# Fitting a Nanobody to a Strand and a Helix on an Anti-Sigma Factor Antagonist

The target is an anti-sigma factor antagonist from the bacterium *Actinoplanes*, possibly one domain of the full protein. Proteins of this family help switch on bacterial genes by binding anti-sigma factors, which would otherwise hold sigma factors inactive. The binder is a nanobody, a single antibody domain that reaches its target mainly through three loops: CDR1, CDR2 and CDR3. Residues are numbered sequentially along each chain as shown.

Target sequence: MSEQYLSVSVEQVAPAVTVLTPIGEIDRDSSPALAEAAEPPLDADGCRLIVDLSGVTFCDSAGINLLFRLHRRVAARGGAVSVAGARGIVLQALTVINMSRMLSMHPTLDEAVREATA

Starting nanobody: DVQLVESGGGLVNPGGSLRLSCAASGRTGFILTTGWFRQAPGKEREFVVAIYWGGRTDDAVSLEGRFTISRDNAKNTVYLQINSLRPEDTAVYYCASSNIEVVGPRLRPENVNYWGQGTLVTVSS

Structure prediction before any mutation:
């Protein structure tokens, strides 16, 4: 039985391209872990940050607001945030709020990485 | 890659105190979590304490608050303060680092990317 309710890994996959991979549930209590995992890559100008949502089973308004805040912060420094792999109720939530108007969304991590490194 | 070097282990009397250090070098920019585990002879490696990127700490309840972790970012060094030492605290203490931030009761060995070689703490009986 897992005792961890959210884990977030960080990995630089190319110069200035970093993937955050949350696994689990994103809510008010857990979203600080996602915010903290984003801090190392945000030190660089022009950072392209990809959040791989394929392992995320729940994301409430706190998680969604965090994604927007990360995007605004990165964009102010010449970079961008994109999301990849959202599915199920998470994808439905992102679609309802029309997140694609604010930041790039990709069906898979591979597509997001290809676009960020093109 | 990351290298972790522990120091500060040794022989201490029961009731005493000891401070362990873990200096990190190499590609440390993506370390999110640093912690300490220990392994007594014949036992599995067990969680002691961790410090997360934002400064939140977590310690094993069974250790009754006797173990405190702190961090000096300027030196890329994490410290373990051990107070009120008991003979059952005798173990090899390992520094651990992870590119994973967790929410839940504790950091687990499977989350660890890099381990130090360990430093022995012996509490005389």
């Amino acid at each position: 039985m897992s005792e961890q309710y959210l884990s977030v890994s960080v990995e630089q996959v190319a110069p200035a391209v970093t993937v955050l991979t949350p696994i689990g549930e994103i809510d008010r209590d857990s979203s600080p872990a996602l915010a903290e995992a984003a801090e190392p890559p945000l030190d660089a100008d022009g950072c392209r940050l990809i959040v791989d949502l394929s392992g995320v089973t729940f994301c409430d308004s706190a998680g969604i607001n965090l994604l927007f805040r990360l995007h605004r912060r990165v964009a102010a420094r010449g970079g961008a945030v994109s999301v990849a792999g959202a599915r199920g109720i998470v994808l439905q939530a992102l679609t309802v709020i029309n997140m694609s108007r604010m930041l790039s969304m990709h069906p898979t991590l591979d597509e997001a990485v290809r676009e960020a490194t093109a | 890659d990351v290298q972790l070097v522990e120091s500060g282990g040794g022989l201490v009397n029961p009731g005493g105190s000891l401070r362990l250090s873990c200096a990190a070098s190499g590609r440390t920019g993506f370390i999110l979590t640093t912690g300490w585990f220990r392994q007594a002879p014949g036992k599995e490696r067990e969680f002691v304490v961790a410090i997360y990127w934002g400064g939140r700490t977590d310690d094993a309840v069974s250790l009754e608050g006797r173990f405190t972790i702190s961090r000096d970012n300027a030196k890329n060094t994490v410290y373990l303060q051990i107070n009120s030492l008991r003979p059952e605290d005798t173990a090899v203490y390992y520094c651990a680092s992870s590119n994973i931030e967790v929410v839940g009761p504790r950091l687990r060995p499977e989350n660890v990317n890099y381990w130090g070689q360990g430093t022995l703490v012996t509490v005389s009986s």

The structures described here, and every effect on binding, come from a predictive model's calculations; nothing was measured in a laboratory.

## The site and the starting interface

The site on the target has two faces. One is a strand running from Y5 to V10, with the loop residues E3 and Q4 just before it. The other is helical, and includes A33, E36, A37, E39 and P40. The surface is mixed: greasy patches at V10, A37 and P40, negative charges at E3, E36 and E39, and a strand backbone able to form hydrogen bonds.

In the starting model, F30 and L32 of CDR1 lie against V10 and P40, and W53 of CDR2 covers E36, E39 and P40. CDR3 follows the strand: the binder's N99, E101 and V103 form backbone-to-backbone hydrogen bonds with the target's V10, V8 and Y5/L6.

## CDR2 and CDR3 at the helix

Round 1 makes two mutations, W53R in CDR2 and E101Y in CDR3. Together they bring a large predicted gain, and the double mutant becomes the incumbent. W53 rests on E36, E39 and P40; R53 keeps E36 and P40 and adds a salt bridge to E36. E101 places a negative charge near the negative E36. Y101 removes that charge while keeping the contacts with A33 and E36 and the backbone bond to V8. The likely reason is charge, since the surroundings of E36 go from partly repulsive to attractive. How much each mutation contributes is unknown.

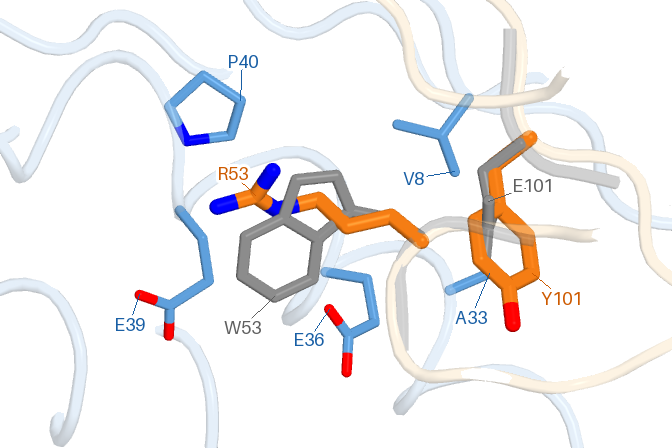
W53R and E101Y beside target residues V8, A33, E36, E39 and P40, with old side chains in gray, new ones in orange and the target in blue. Each close-up shows one of several predicted models, with close polar atoms joined by dashes; the discussion ignores those that don't recur across predictions.

## CDR1 and the strand at V10

Round 2 tries F30I in CDR1. It produces a large predicted loss, and the incumbent stands. F30 sits against the target's V10, P40 and P41, while the model cannot place I30 reliably, so there are no new contacts to compare. Isoleucine is also hydrophobic, so lost greasiness is a poor explanation. Its shape, branched right beside the backbone, is a more plausible one.

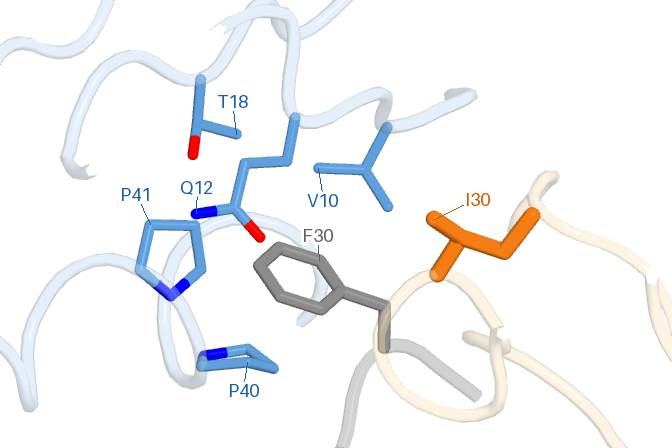
F30I beside target residues V10, Q12, T18, P40 and P41.

Round 3 pairs N99I with G104L, both in CDR3. A large predicted loss follows, and the incumbent is kept. The N99 side chain hydrogen-bonds to the backbone of V10, in addition to the backbone pairing there. G104 only grazes Q4 and Y5. Neither replacement is placed with confidence. Isoleucine has no polar group with which to replace asparagine's side-chain bond, which may account for part of the loss, but G104L could be responsible too.

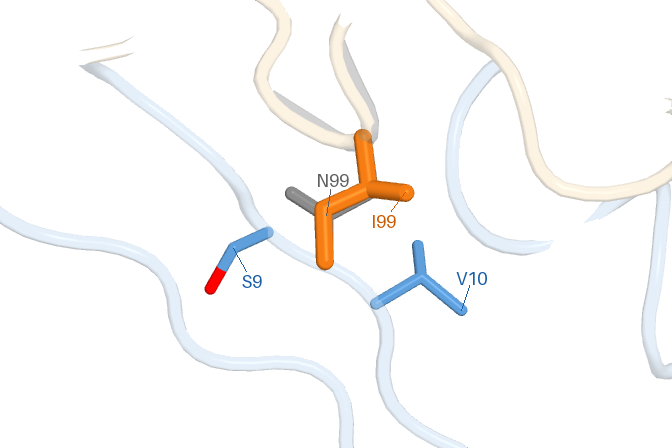
N99I beside target residues S9 and V10.

## The far end of CDR3

Round 4 replaces a charged residue with a rigid one, R106P. The outcome is a predicted gain, and the incumbent now carries P106. R106 has no lasting contact with the target, whereas the backbone of P106 hydrogen-bonds to Q4. Nearby, V102 now rests on Q4, and V103 contacts Y5 and pairs with its backbone. There are costs: the salt bridge from R53 to E36 is absent from this model, as is P105's contact with Y5. Proline restricts the backbone, so it may help hold this stretch of CDR3 in a shape that suits the strand.

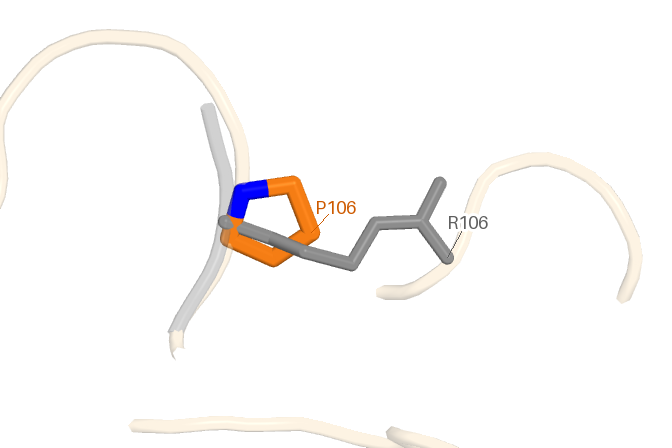
R106P, with no target residue close enough to be drawn.

Round 5 turns to the neighboring position with P105R. This is a large predicted loss, and the mutation is dropped. P105 rests on E3 and Q4, but R105 finds no lasting contact. V103 also loses its contact and backbone pairing with Y5, and P106 loses its bond to Q4. A positive side chain near E3 might be expected to help, and the contacts do not show why it fails to settle here.

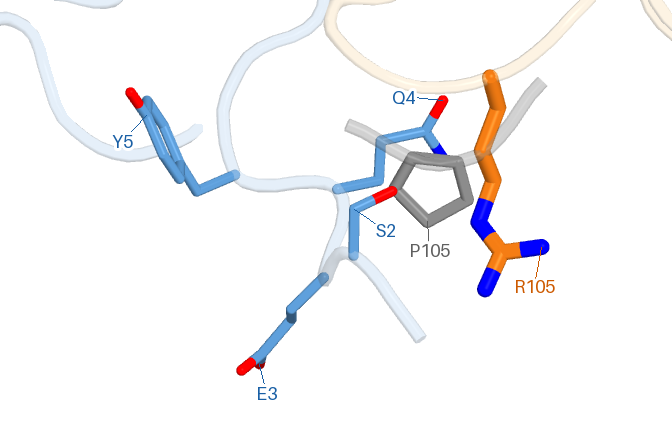
P105R beside target residues S2, E3, Q4 and Y5.

## The greasy contact at L32

Round 6 combines L32G in CDR1 with R108M in CDR3. The pair gives a large predicted loss, leaving the incumbent unchanged. L32 fits against V10, A37 and P40, and R108 lies on Q4; neither new residue has a dependable position in the model. Glycine has no side chain to fill the greasy contact, a probable factor, though the share due to R108M cannot be separated.

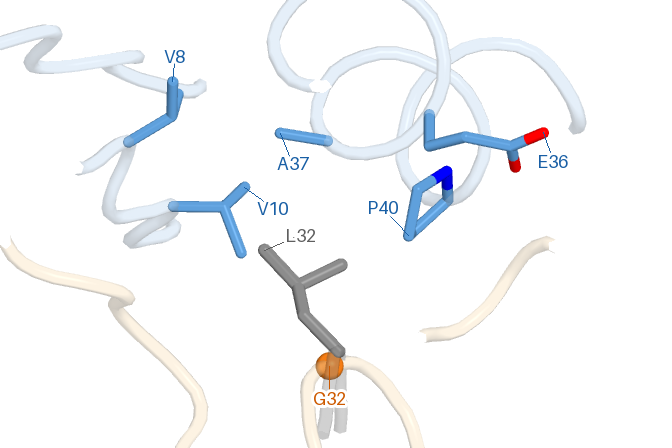
L32G beside target residues V8, V10, E36, A37 and P40, with the variant laid onto the earlier design's pose.

Round 7 tests L32F on its own. Again the prediction is a large loss, and L32 stays. The leucine's contacts with V10, A37 and P40 have no reliable counterpart for F32. Phenylalanine is hydrophobic but bulkier, so the space between strand and helix may be too small for it.

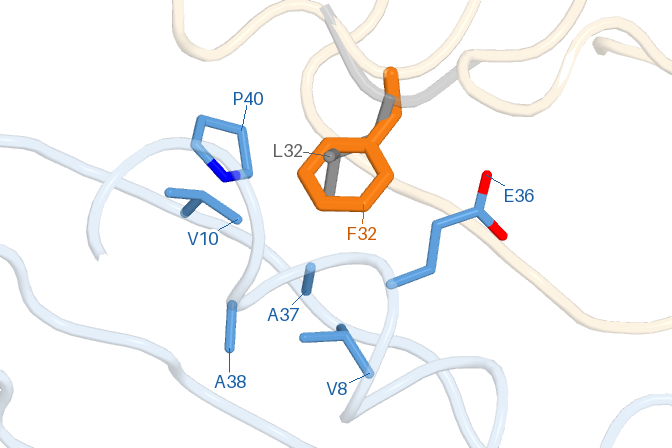
L32F beside target residues V8, V10, E36, A37, A38 and P40.

## CDR3 beside E3 and Q4

Round 8 joins V102A to P105R. Another large predicted loss results, and the incumbent is retained. V102 covers Q4, while the smaller A102 makes only marginal contact with L6 and S7. R105 just reaches E3. The hydrogen bonds from P106 and N111 to Q4 disappear, along with V103's contact with L6. Since P105R alone already causes a large predicted loss in this same background, the effect of V102A cannot be read from the pair.

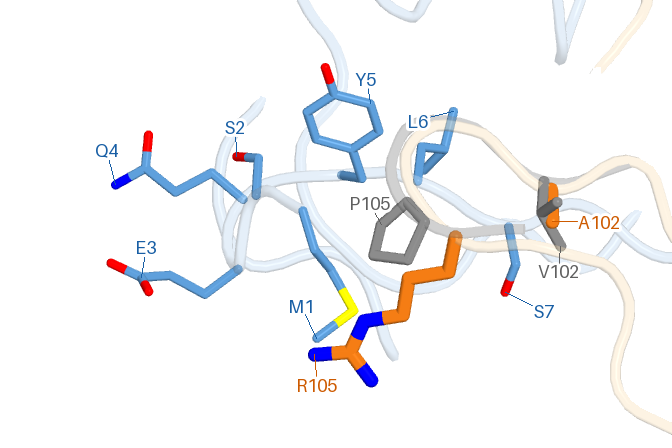
V102A and P105R beside target residues M1, S2, E3, Q4, Y5, L6 and S7.

Round 9 places P105R together with N111Q, also in CDR3. This time there is a predicted gain, and the pair enters the incumbent. R105 now rests on E3 and Q4 and forms a salt bridge with E3. Q111 preserves the hydrogen bond that N111 makes to Q4. The opposite charges of R105 and E3 offer a reasonable explanation for the gain, yet P105R fails without N111Q. The contacts do not reveal how the longer glutamine helps, and N111Q has not been tried alone.

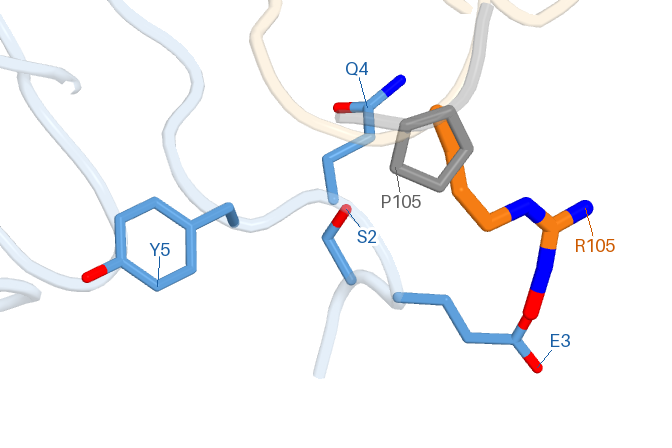
P105R beside target residues S2, E3, Q4 and Y5.

## Between the strand and the helix

Round 10 puts asparagine at two positions, with L32N and Y101N. The model returns a large predicted loss, so both are rejected. N32 keeps A37 but gives up V10 and P40. N101 retains the backbone bond to V8 and the contact with A33, and its side chain gains hydrogen bonds to E36 and to the backbone of A33. Even so, those added bonds do not rescue the pair. A polar side chain at 32 is probably a poor match for its greasy surroundings, but the two effects remain entangled.

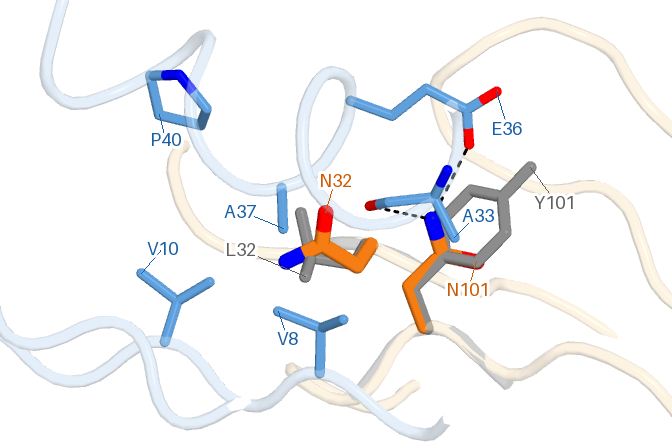
L32N and Y101N beside target residues V8, V10, A33, E36, A37 and P40.

Round 11 returns to CDR1 with F30L. There is essentially no predicted change, and the incumbent keeps F30. L30 stays on V10 and adds E11, but leaves Q12 and P40; N99 also loses its side-chain bond to the V10 backbone. Leucine is hydrophobic like phenylalanine, which may be enough to offset these changes. An aromatic ring therefore does not seem essential at this position.

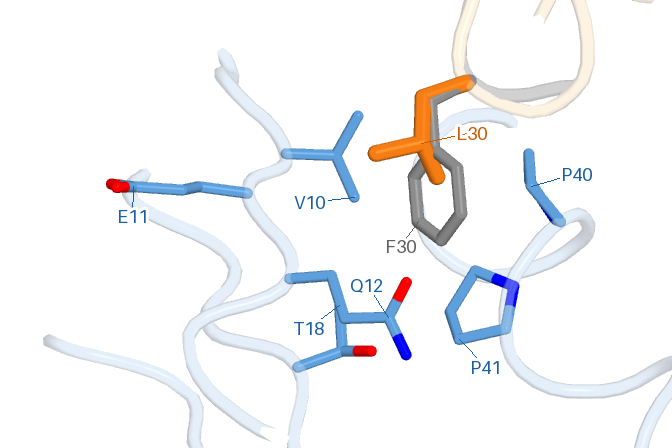
F30L beside target residues V10, E11, Q12, T18, P40 and P41.

Round 12 changes two CDR3 contacts, N99L and Y101N. The prediction falls sharply, a large loss, and neither is adopted. N99 bonds to V10 through both backbone and side chain; Y101 pairs with V8 and covers A33 and E36. The model gives no trustworthy placement for either replacement. Leucine, like isoleucine, cannot supply asparagine's polar bond, though here too a second mutation clouds the reading.

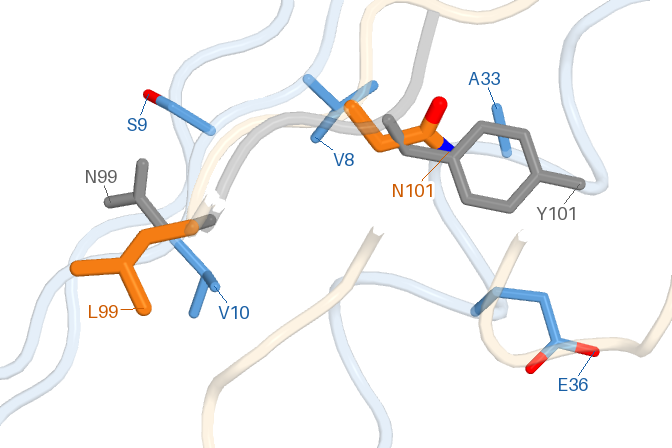
N99L and Y101N beside target residues V8, S9, V10, A33 and E36, with the variant laid onto the earlier design's pose.

## CDR2, the CDR3 tip and CDR1

Round 13 links R53N in CDR2 with I100S in CDR3. It ends in a large predicted loss, and the incumbent holds. R53 spans E36, E39 and P40 and has its salt bridge to E36, while I100 sits on S9. Neither new side chain is positioned with confidence. Asparagine is neutral and cannot form that salt bridge, a likely contributor, but I100S may matter as well.

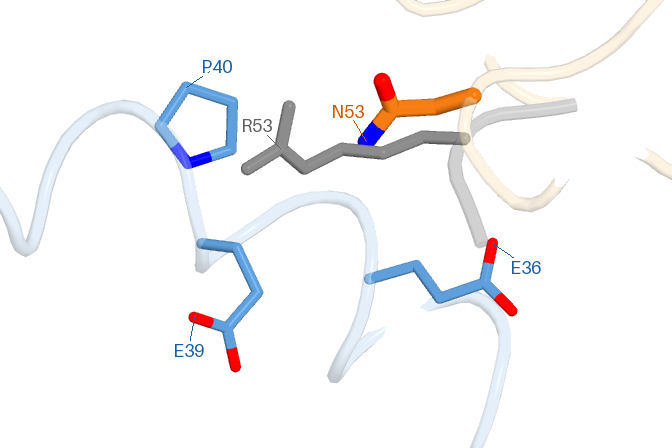
R53N beside target residues E36, E39 and P40.

Round 14 introduces L107F, a single mutation in CDR3. The predicted loss is large, and L107 remains. L107 makes only slight contact with Q4, and F107 makes none that lasts, so the direct contact explains little. The changes lie elsewhere: V103 loses its backbone pairing with Y5, and F30 trades P40 for T18. Y101 gives up its packing against E36 for hydrogen bonds to E36 and the A33 backbone. The bulkier ring may disturb the loop around it.

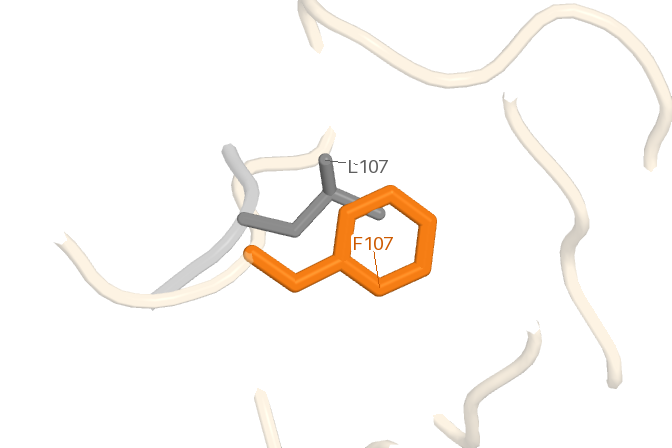
L107F, with the old binder laid onto the new pose and no target residue close enough to be drawn.

Round 15 tests F30I once more, now in the updated background. The answer is again a large predicted loss, and F30 is kept. I30 has only a weak contact with V10, without the Q12 and P40 contacts of F30. New hydrogen bonds to E36, from the backbone of G54 and from Y101, do not compensate. Because leucine is tolerated here, the branched shape of isoleucine remains the likelier problem.

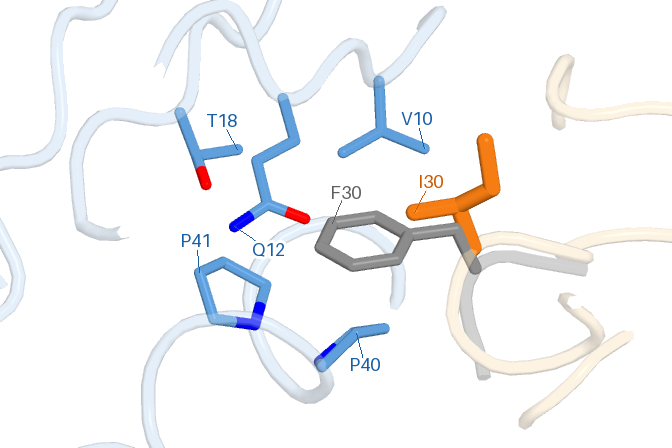
F30I beside target residues V10, Q12, T18, P40 and P41.

## The best design

The best design overall is the incumbent from round 9. It carries W53R, E101Y, P105R, R106P and N111Q, and shows a large predicted gain over the start.

Final nanobody: DVQLVESGGGLVNPGGSLRLSCAASGRTGFILTTGWFRQAPGKEREFVVAIYRGGRTDDAVSLEGRFTISRDNAKNTVYLQINSLRPEDTAVYYCASSNIYVVGRPLRPEQVNYWGQGTLVTVSS

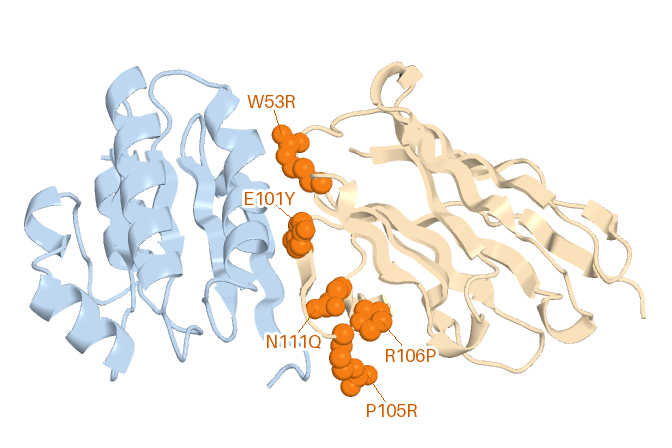
The whole final complex, with the target in pale blue, the binder in pale orange and the side chains that differ from the start as orange spheres.

## What this target wants from a binder

The predictions favor a binder that combines greasy contacts, well-placed positive charge and a CDR3 that pairs with the target's strand.

In CDR1, position 32 calls for leucine against V10, A37 and P40. Phenylalanine fails alone; glycine and asparagine fail only in pairs, so the case against them is less certain. Position 30 accepts phenylalanine or leucine, but isoleucine fails twice.

Near the helix, arginine at 53 and tyrosine at 101 suit E36, though their gain was seen only jointly. Negative charge beside E36 is best avoided.

Along the strand, N99 is worth keeping for its bonds to V10, although both of its replacements were tested alongside other mutations. I100 and V102 also appear useful, with the same reservation. Beside E3 and Q4, proline suits 106, while arginine at 105 helps only when glutamine occupies 111. L107 should stay, a reminder that a residue with little direct contact can still matter to the predicted interface.